# Designing a nanobody against a bacterial HPr domain

The nanobody covers a surface of its target, a bacterial HPr domain-containing protein, made of helical stretches and neighboring loops. Leucines and alanines there lie beside polar and charged side chains. All structures and binding effects described here are computed, and none is an experimental result.

Target sequence: MVEKEIWVENRLGLHARPAAQVAQLAQKFDGDIILEKDGARVNARDLLALLALDCPQGTRLVLRAIGPQAQEAAAAIFSLFARKFGEK

Starting nanobody: QVQLVESGGGLVQAGGSLRLSCAASGSISGINLVGWYRQAPGKQRELVAAINSSGRTFYADSVKGRFTISRDNAKNTVYLQMNSLKPGDTAVYYCNLLKILRGSEEDYWGQGTQVTVSS

Residues are numbered sequentially along each chain, not by an antibody scheme. Each candidate makes replacements in the working design, the best nanobody so far, and is compared with it.

## Glu105Leu

What happens when this CDR3 glutamate becomes leucine?

Prediction: The candidate is a better predicted binder and becomes the working design. Glu105 packs against target Ala20 and Gln21, and its backbone hydrogen-bonds to target Arg17. Leucine keeps only the packing, and binder Leu98 and Ile100 also lose contacts with this helix. A nonpolar side chain may suit the alanine surface, though the contacts alone do not explain the gain.

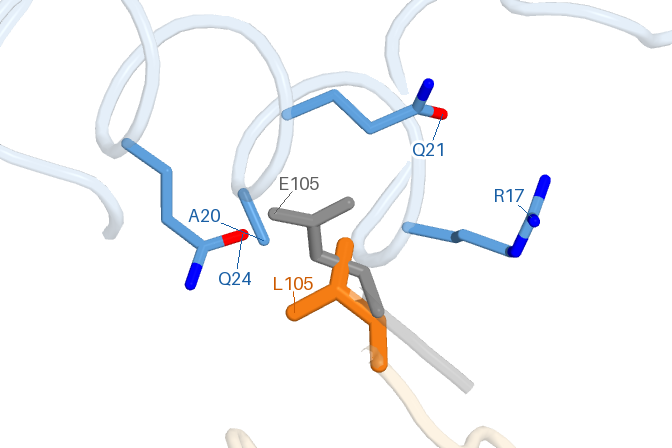
Glu105Leu near target Arg17, Ala20, Gln21 and Gln24, with the old side chain gray, the new one orange and target residues blue. Only one of the repeated predictions is pictured each time, with dashes for its possible hydrogen bonds; the description keeps to bonds found in a majority of the models.

## Ala50Pro and Leu105Glu

How does proline in CDR2 fare alongside a return to glutamate in CDR3?

Prediction: Predicted affinity is higher, and both replacements carry forward. Ala50 only grazes target Leu48, whereas proline packs against it. Glu105 regains its backbone bond to target Arg17 and reaches Gln24. Binder Phe58 adds target Leu51, while binder Leu33 loosens its hold. Only Pro50 distinguishes this candidate from the start, so proline earns the credit, probably by filling space beside Leu48.

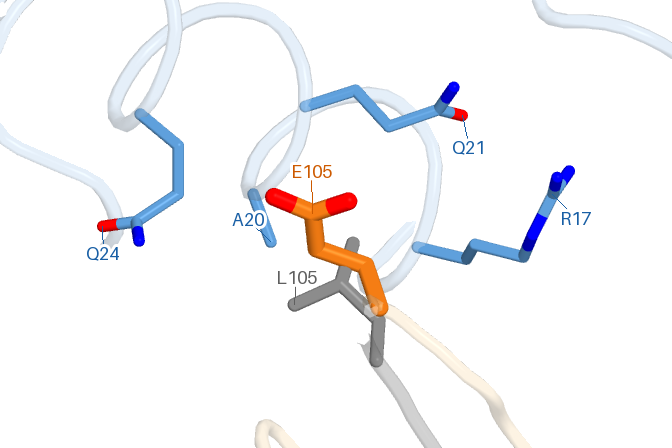
Leu105Glu with target Arg17, Ala20, Gln21 and Gln24.

## Arg56Trp and Phe58Ile

What follows from placing tryptophan and isoleucine in CDR2?

Prediction: The pair is predicted to destabilize the complex greatly and is discarded. Arg56 and Phe58 both rest on target Leu48, with Phe58 also covering Leu51 and Ala52. The candidate docks differently: Trp56 lies against the target loops around His15 and Pro56, and Ile58 meets target Ala16, Leu47 and Leu51. Neither replacement can be blamed separately.

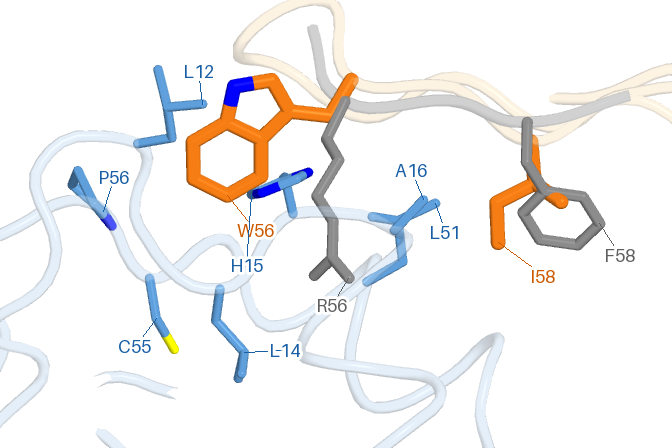
Arg56Trp and Phe58Ile near target His15, Ala16, Leu51 and Pro56, with the old binder superimposed.

## Phe58Tyr

What does adding a hydroxyl to this CDR2 ring do?

Prediction: Tyrosine is predicted to be harmful, so Phe58 stays. The new side chain touches target Ala52 and hydrogen-bonds to its backbone, but gives up phenylalanine's packing on target Leu48 and Leu51. Although binder Leu33 and Pro50 gain contacts, covering the leucines with the ring appears to be worth more.

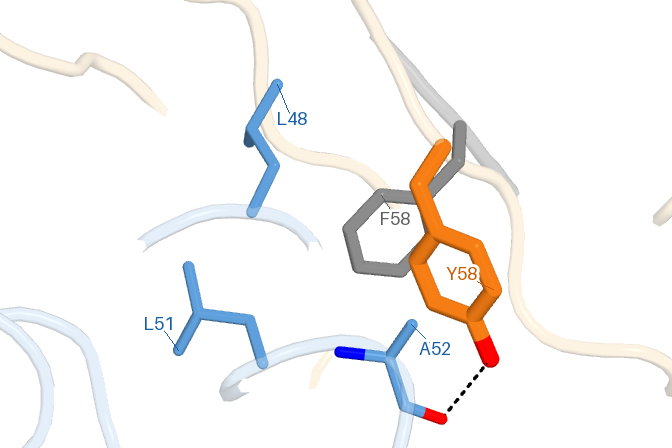
Phe58Tyr with target Leu48, Leu51 and Ala52.

## Asn32Ser and Pro50Arg

How does the nanobody respond to serine in CDR1 and arginine in CDR2?

Prediction: This is a far poorer predicted binder, and it is set aside. Asn32 barely reaches target Leu47, while Pro50 sits against target Leu48. The candidate has no reliable docking arrangement, so its contacts are unknown. A long, charged arginine may fit badly among leucines, but its effect is not isolated.

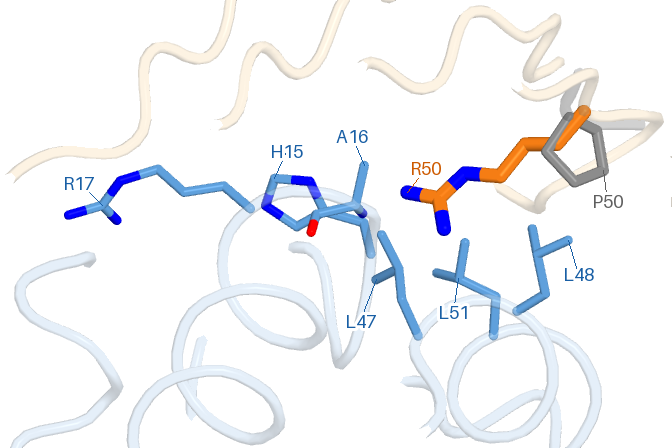
Pro50Arg, superimposed, near target Leu47, Leu48 and Leu51.

## Leu33Gln and Arg56Lys

What comes of glutamine in CDR1 together with lysine in CDR2?

Prediction: Predicted affinity is much lower, leaving the working design unchanged. Leu33 lightly brushes target Ala16, Leu47, Leu48 and Leu51, and Arg56 lies on Leu48. The variant cannot be placed with confidence. Lysine keeps the charge, so glutamine's polarity in nonpolar surroundings is a plausible cause, though either replacement could contribute.

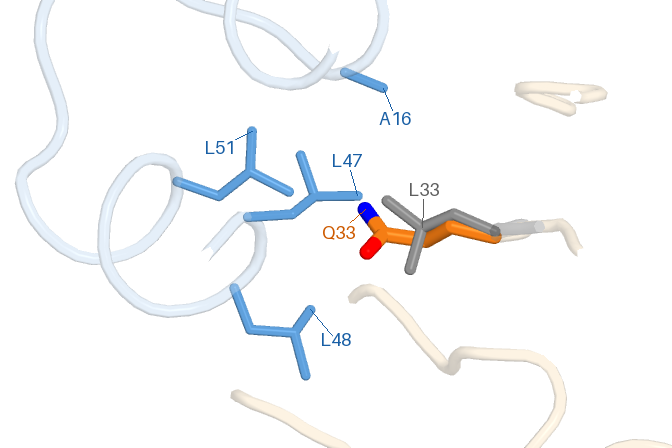
Leu33Gln, superimposed, near target Ala16, Leu47, Leu48 and Leu51.

## Arg56Trp and Glu105Asn

What if tryptophan in CDR2 is paired with asparagine in CDR3?

Prediction: Together they are predicted to be very harmful and are dropped. The nanobody shifts, taking position 56 from target Leu48 to Leu12 and His15. Asn105 loses glutamate's contacts along the Arg17–Gln24 helix and merely skims target Arg41. Both Trp56 candidates dock differently, suggesting that the large ring favors another site, although it never appears alone.

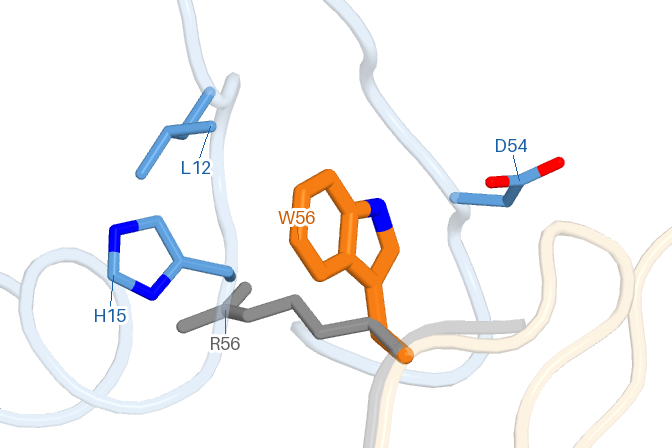
Arg56Trp near target Leu12, His15 and Asp54, with the old binder superimposed.

## Glu105Tyr

How does an aromatic ring fare at this CDR3 position?

Prediction: Predicted affinity is lower, and glutamate remains. Tyrosine packs on target Arg17, Ala20, Gln21 and Gln24 but lacks the backbone bond to Arg17. Binder Leu98 leaves target Ala20, and binder Trp109 leaves target Leu12. Leu105 improves on the start without that bond, so the ring's bulk or shape is the likelier problem.

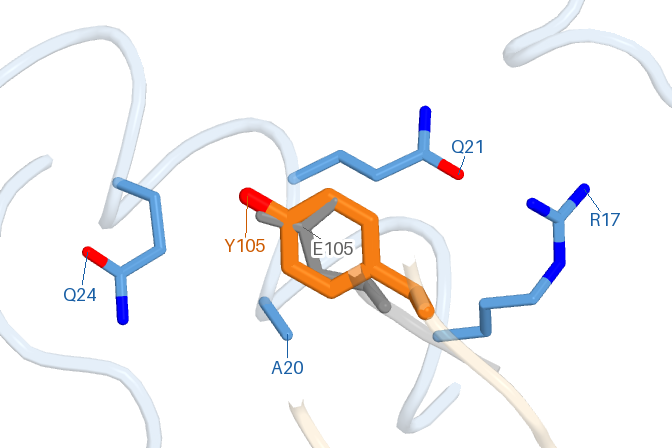
Glu105Tyr with target Arg17, Ala20, Gln21 and Gln24.

## Pro50Asn and Asn52Arg

What is the effect of asparagine and arginine at these CDR2 positions?

Prediction: The complex is predicted to be strongly destabilized, and neither is kept. Pro50 packs against target Leu48, which Asn52 just touches. No dependable arrangement emerges for the variant. Exchanging proline's nonpolar ring for an amide while adding charge nearby may be a poor match for that leucine.

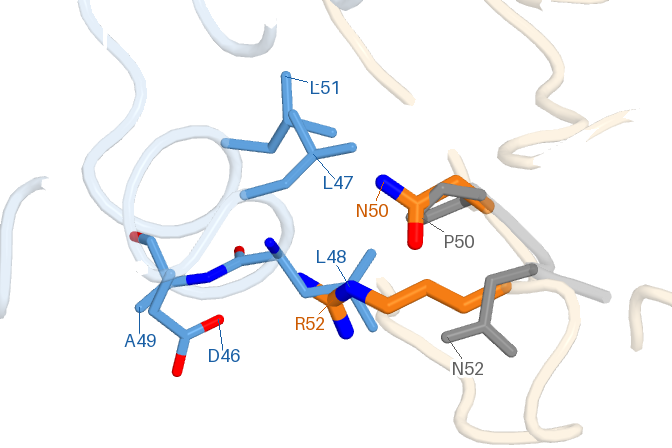
Pro50Asn and Asn52Arg, superimposed, near target Asp46, Leu47, Leu48 and Leu51.

## Leu33Phe

What happens when this CDR1 leucine becomes phenylalanine?

Prediction: The candidate is a much poorer predicted binder, so Leu33 stays. Leucine makes only glancing contact with target Ala16, Leu47, Leu48 and Leu51, and with phenylalanine the docking becomes uncertain. Both are hydrophobic, which points to size or shape: light contact need not mean that a larger side chain will help.

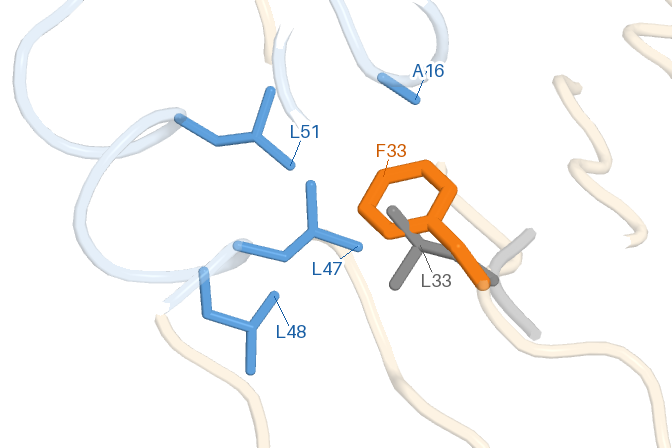
Leu33Phe with target Ala16, Leu47, Leu48 and Leu51.

## Ile100Ser and Glu105Leu

How do serine and leucine work together in CDR3?

Prediction: The pair is predicted to stabilize the complex and enters the working design. Ile100 only brushes target Ala20 and Gln24, and serine makes no lasting contact. Leu105 keeps glutamate's packing on target Ala20, Gln21 and Gln24 without the bond to Arg17. The backbone of binder Gly103 now hydrogen-bonds to target Gln24, and binder Leu33 packs on target Leu47. Leucine's earlier gain suggests that it contributes, but serine's share is unknown.

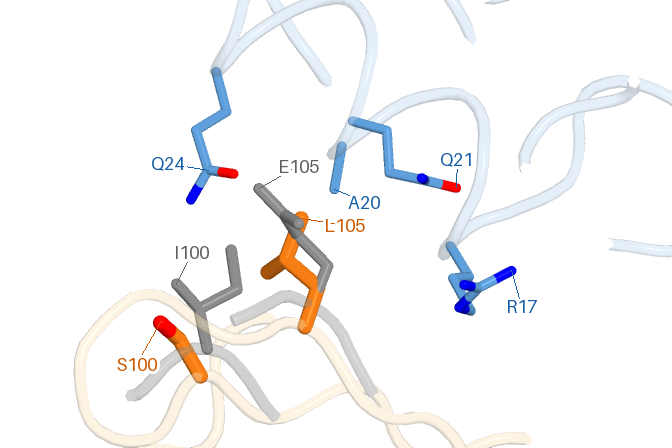
Ile100Ser and Glu105Leu with target Arg17, Ala20, Gln21 and Gln24.

## Pro50Ala and Leu105Lys

What results from restoring alanine in CDR2 and placing lysine in CDR3?

Prediction: Predicted affinity falls sharply, and the working design stands. The candidate removes proline from target Leu48 and leucine from target Ala20, Gln21 and Gln24, and it has no credible placement. Alanine supports docking in the starting design, so lysine's positive charge near target Arg17 may add to the cost of losing proline.

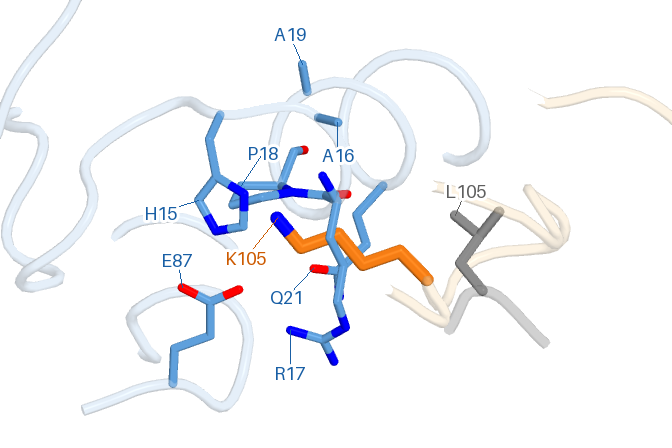
Leu105Lys, superimposed, near target His15, Ala16, Arg17 and Gln21.

## Phe58His and Leu98Ile

How do histidine in CDR2 and isoleucine in CDR3 affect the interface?

Prediction: They are predicted to be highly harmful and are not retained. Like tyrosine, His58 keeps target Ala52 but loses Leu48 and Leu51. Ile98 preserves leucine's contacts with target Ala16 and Arg17. Binder Arg56 gains a salt bridge to target Asp46, yet framework Arg45 and Trp109 lose target Leu12, and Trp109 also loses His15. The lost packing probably dominates, though neither replacement is isolated.

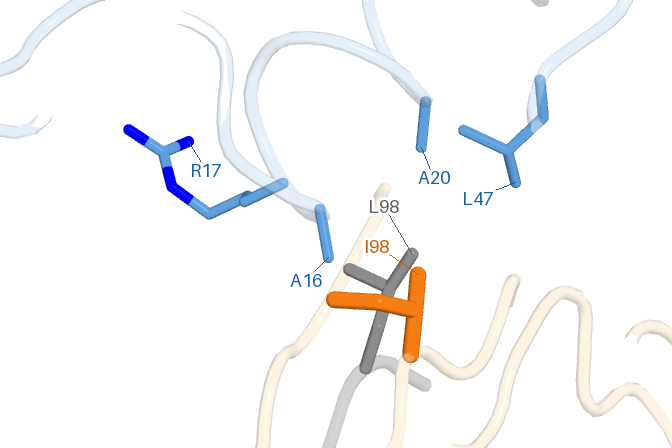
Leu98Ile with target Ala16, Arg17, Ala20 and Leu47.

## Leu105Gln and Asp107Tyr

What do glutamine and tyrosine bring to CDR3?

Prediction: A far poorer predicted binder results, and it is dropped. Leu105 lies along target Ala20, Gln21 and Gln24, with Asp107 against target Arg17. The variant's position is unresolved. Removing a negative charge beside that arginine may be costly, as may giving up leucine's nonpolar surface.

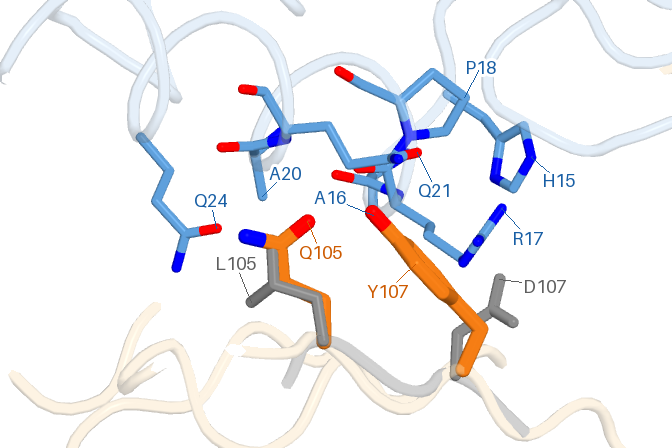
Leu105Gln and Asp107Tyr, superimposed, near target Arg17, Ala20, Gln21 and Gln24.

## Arg56Met and Asn96Met

What happens with a methionine in both CDR2 and CDR3?

Prediction: The pair is predicted to destabilize the complex severely and is discarded. Met56 scarcely touches target Leu48, where arginine packs. Met96 presses on target Ala16, which asparagine only grazes, but binder Leu98 loses that contact, and binder Arg45 and Trp109 lose target Leu12. Methionine may displace its neighbors instead of adding useful packing.

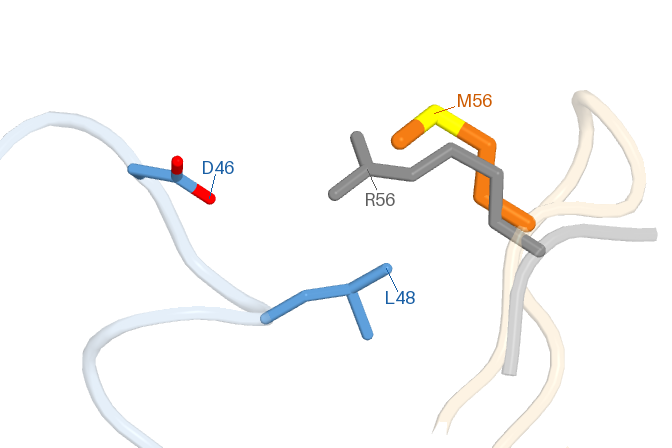
Arg56Met with target Asp46 and Leu48.

## Leu33Phe and Arg56Glu

How does phenylalanine in CDR1 combine with a charge reversal in CDR2?

Prediction: Predicted affinity is far lower, so neither carries forward. Phe33 adds target Leu51 to leucine's contacts with Ala16 and Leu47. Glu56 largely loses arginine's packing on target Leu48, and binder Gly103 loses its bond to target Gln24. Nearby target Asp46 may repel glutamate, but Phe33 is also unfavorable alone in an earlier design.

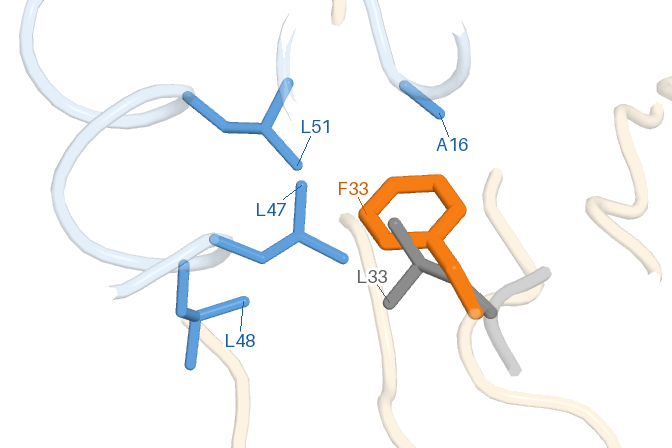
Leu33Phe with target Ala16, Leu47, Leu48 and Leu51.

## Gly103Ser and Leu105Lys

What is the effect of serine and lysine in CDR3?

Prediction: The combination is predicted to be harmful and is not adopted. Ser103 loses glycine's backbone bond to target Gln24 and has no stable contact. Lys105 gives up leucine's packing on target Ala20, Gln21 and Gln24, only skimming Arg17. Either loss could explain the decline.

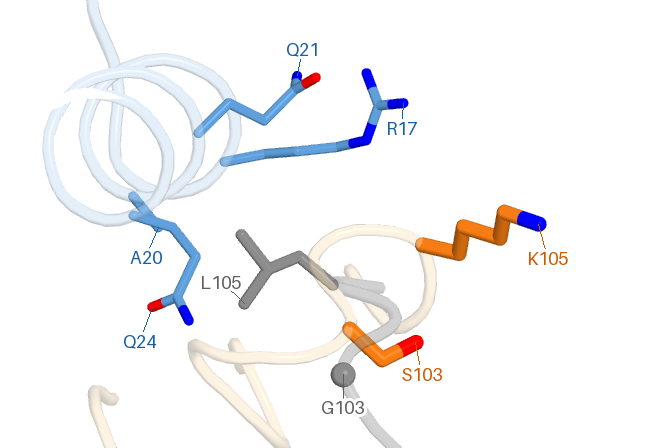
Gly103Ser and Leu105Lys with target Arg17, Ala20, Gln21 and Gln24.

## What this target wants from a binder

The best design carries Ala50Pro, Ile100Ser and Glu105Leu. It is a far better predicted binder than the start, with a confidently modelled interface.

Final nanobody: QVQLVESGGGLVQAGGSLRLSCAASGSISGINLVGWYRQAPGKQRELVAPINSSGRTFYADSVKGRFTISRDNAKNTVYLQMNSLKPGDTAVYYCNLLKSLRGSLEDYWGQGTQVTVSS

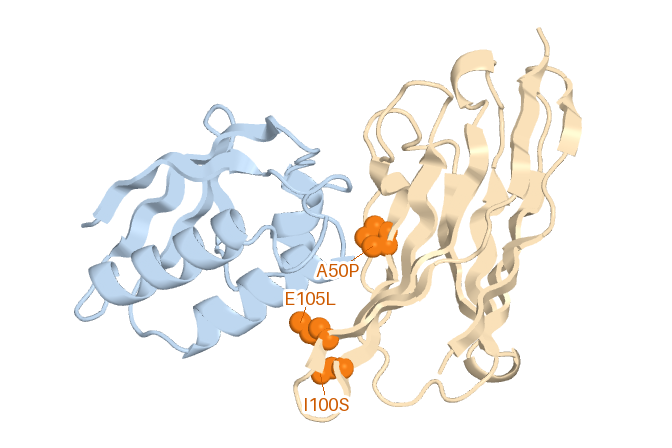
The whole final complex, with the target pale blue, the binder pale orange and side chains that differ from the start as orange spheres.

The predictions favor fitted, nonpolar cover for the target's Leu47, Leu48, Leu51 and Ala52. The binder supplies this through Pro50, an unmodified phenyl ring at 58, and leucines at 33 and 47. Arg56 also lies on target Leu48; every candidate replacing it fares badly, though each carries another change.

Along the target's Ala16–Gln24 helix, the favored binder has Leu98 on Ala16 and Arg17, Asp107 beside Arg17, Gly103 bonding to Gln24 through its backbone, and a medium-sized nonpolar leucine at 105. Framework Tyr37, Gln44, Arg45 and Trp109 complete the interface around target Leu12, His15, Ala16 and Gln57.

Single replacements argue against phenylalanine at binder position 33 and tyrosine at 58 or 105. Paired replacements suggest, less firmly, avoiding polar side chains at 33 and 50, tryptophan at 56 and lysine at 105. The predictions generally disfavor gaining a new contact at the expense of existing packing on the target's leucines.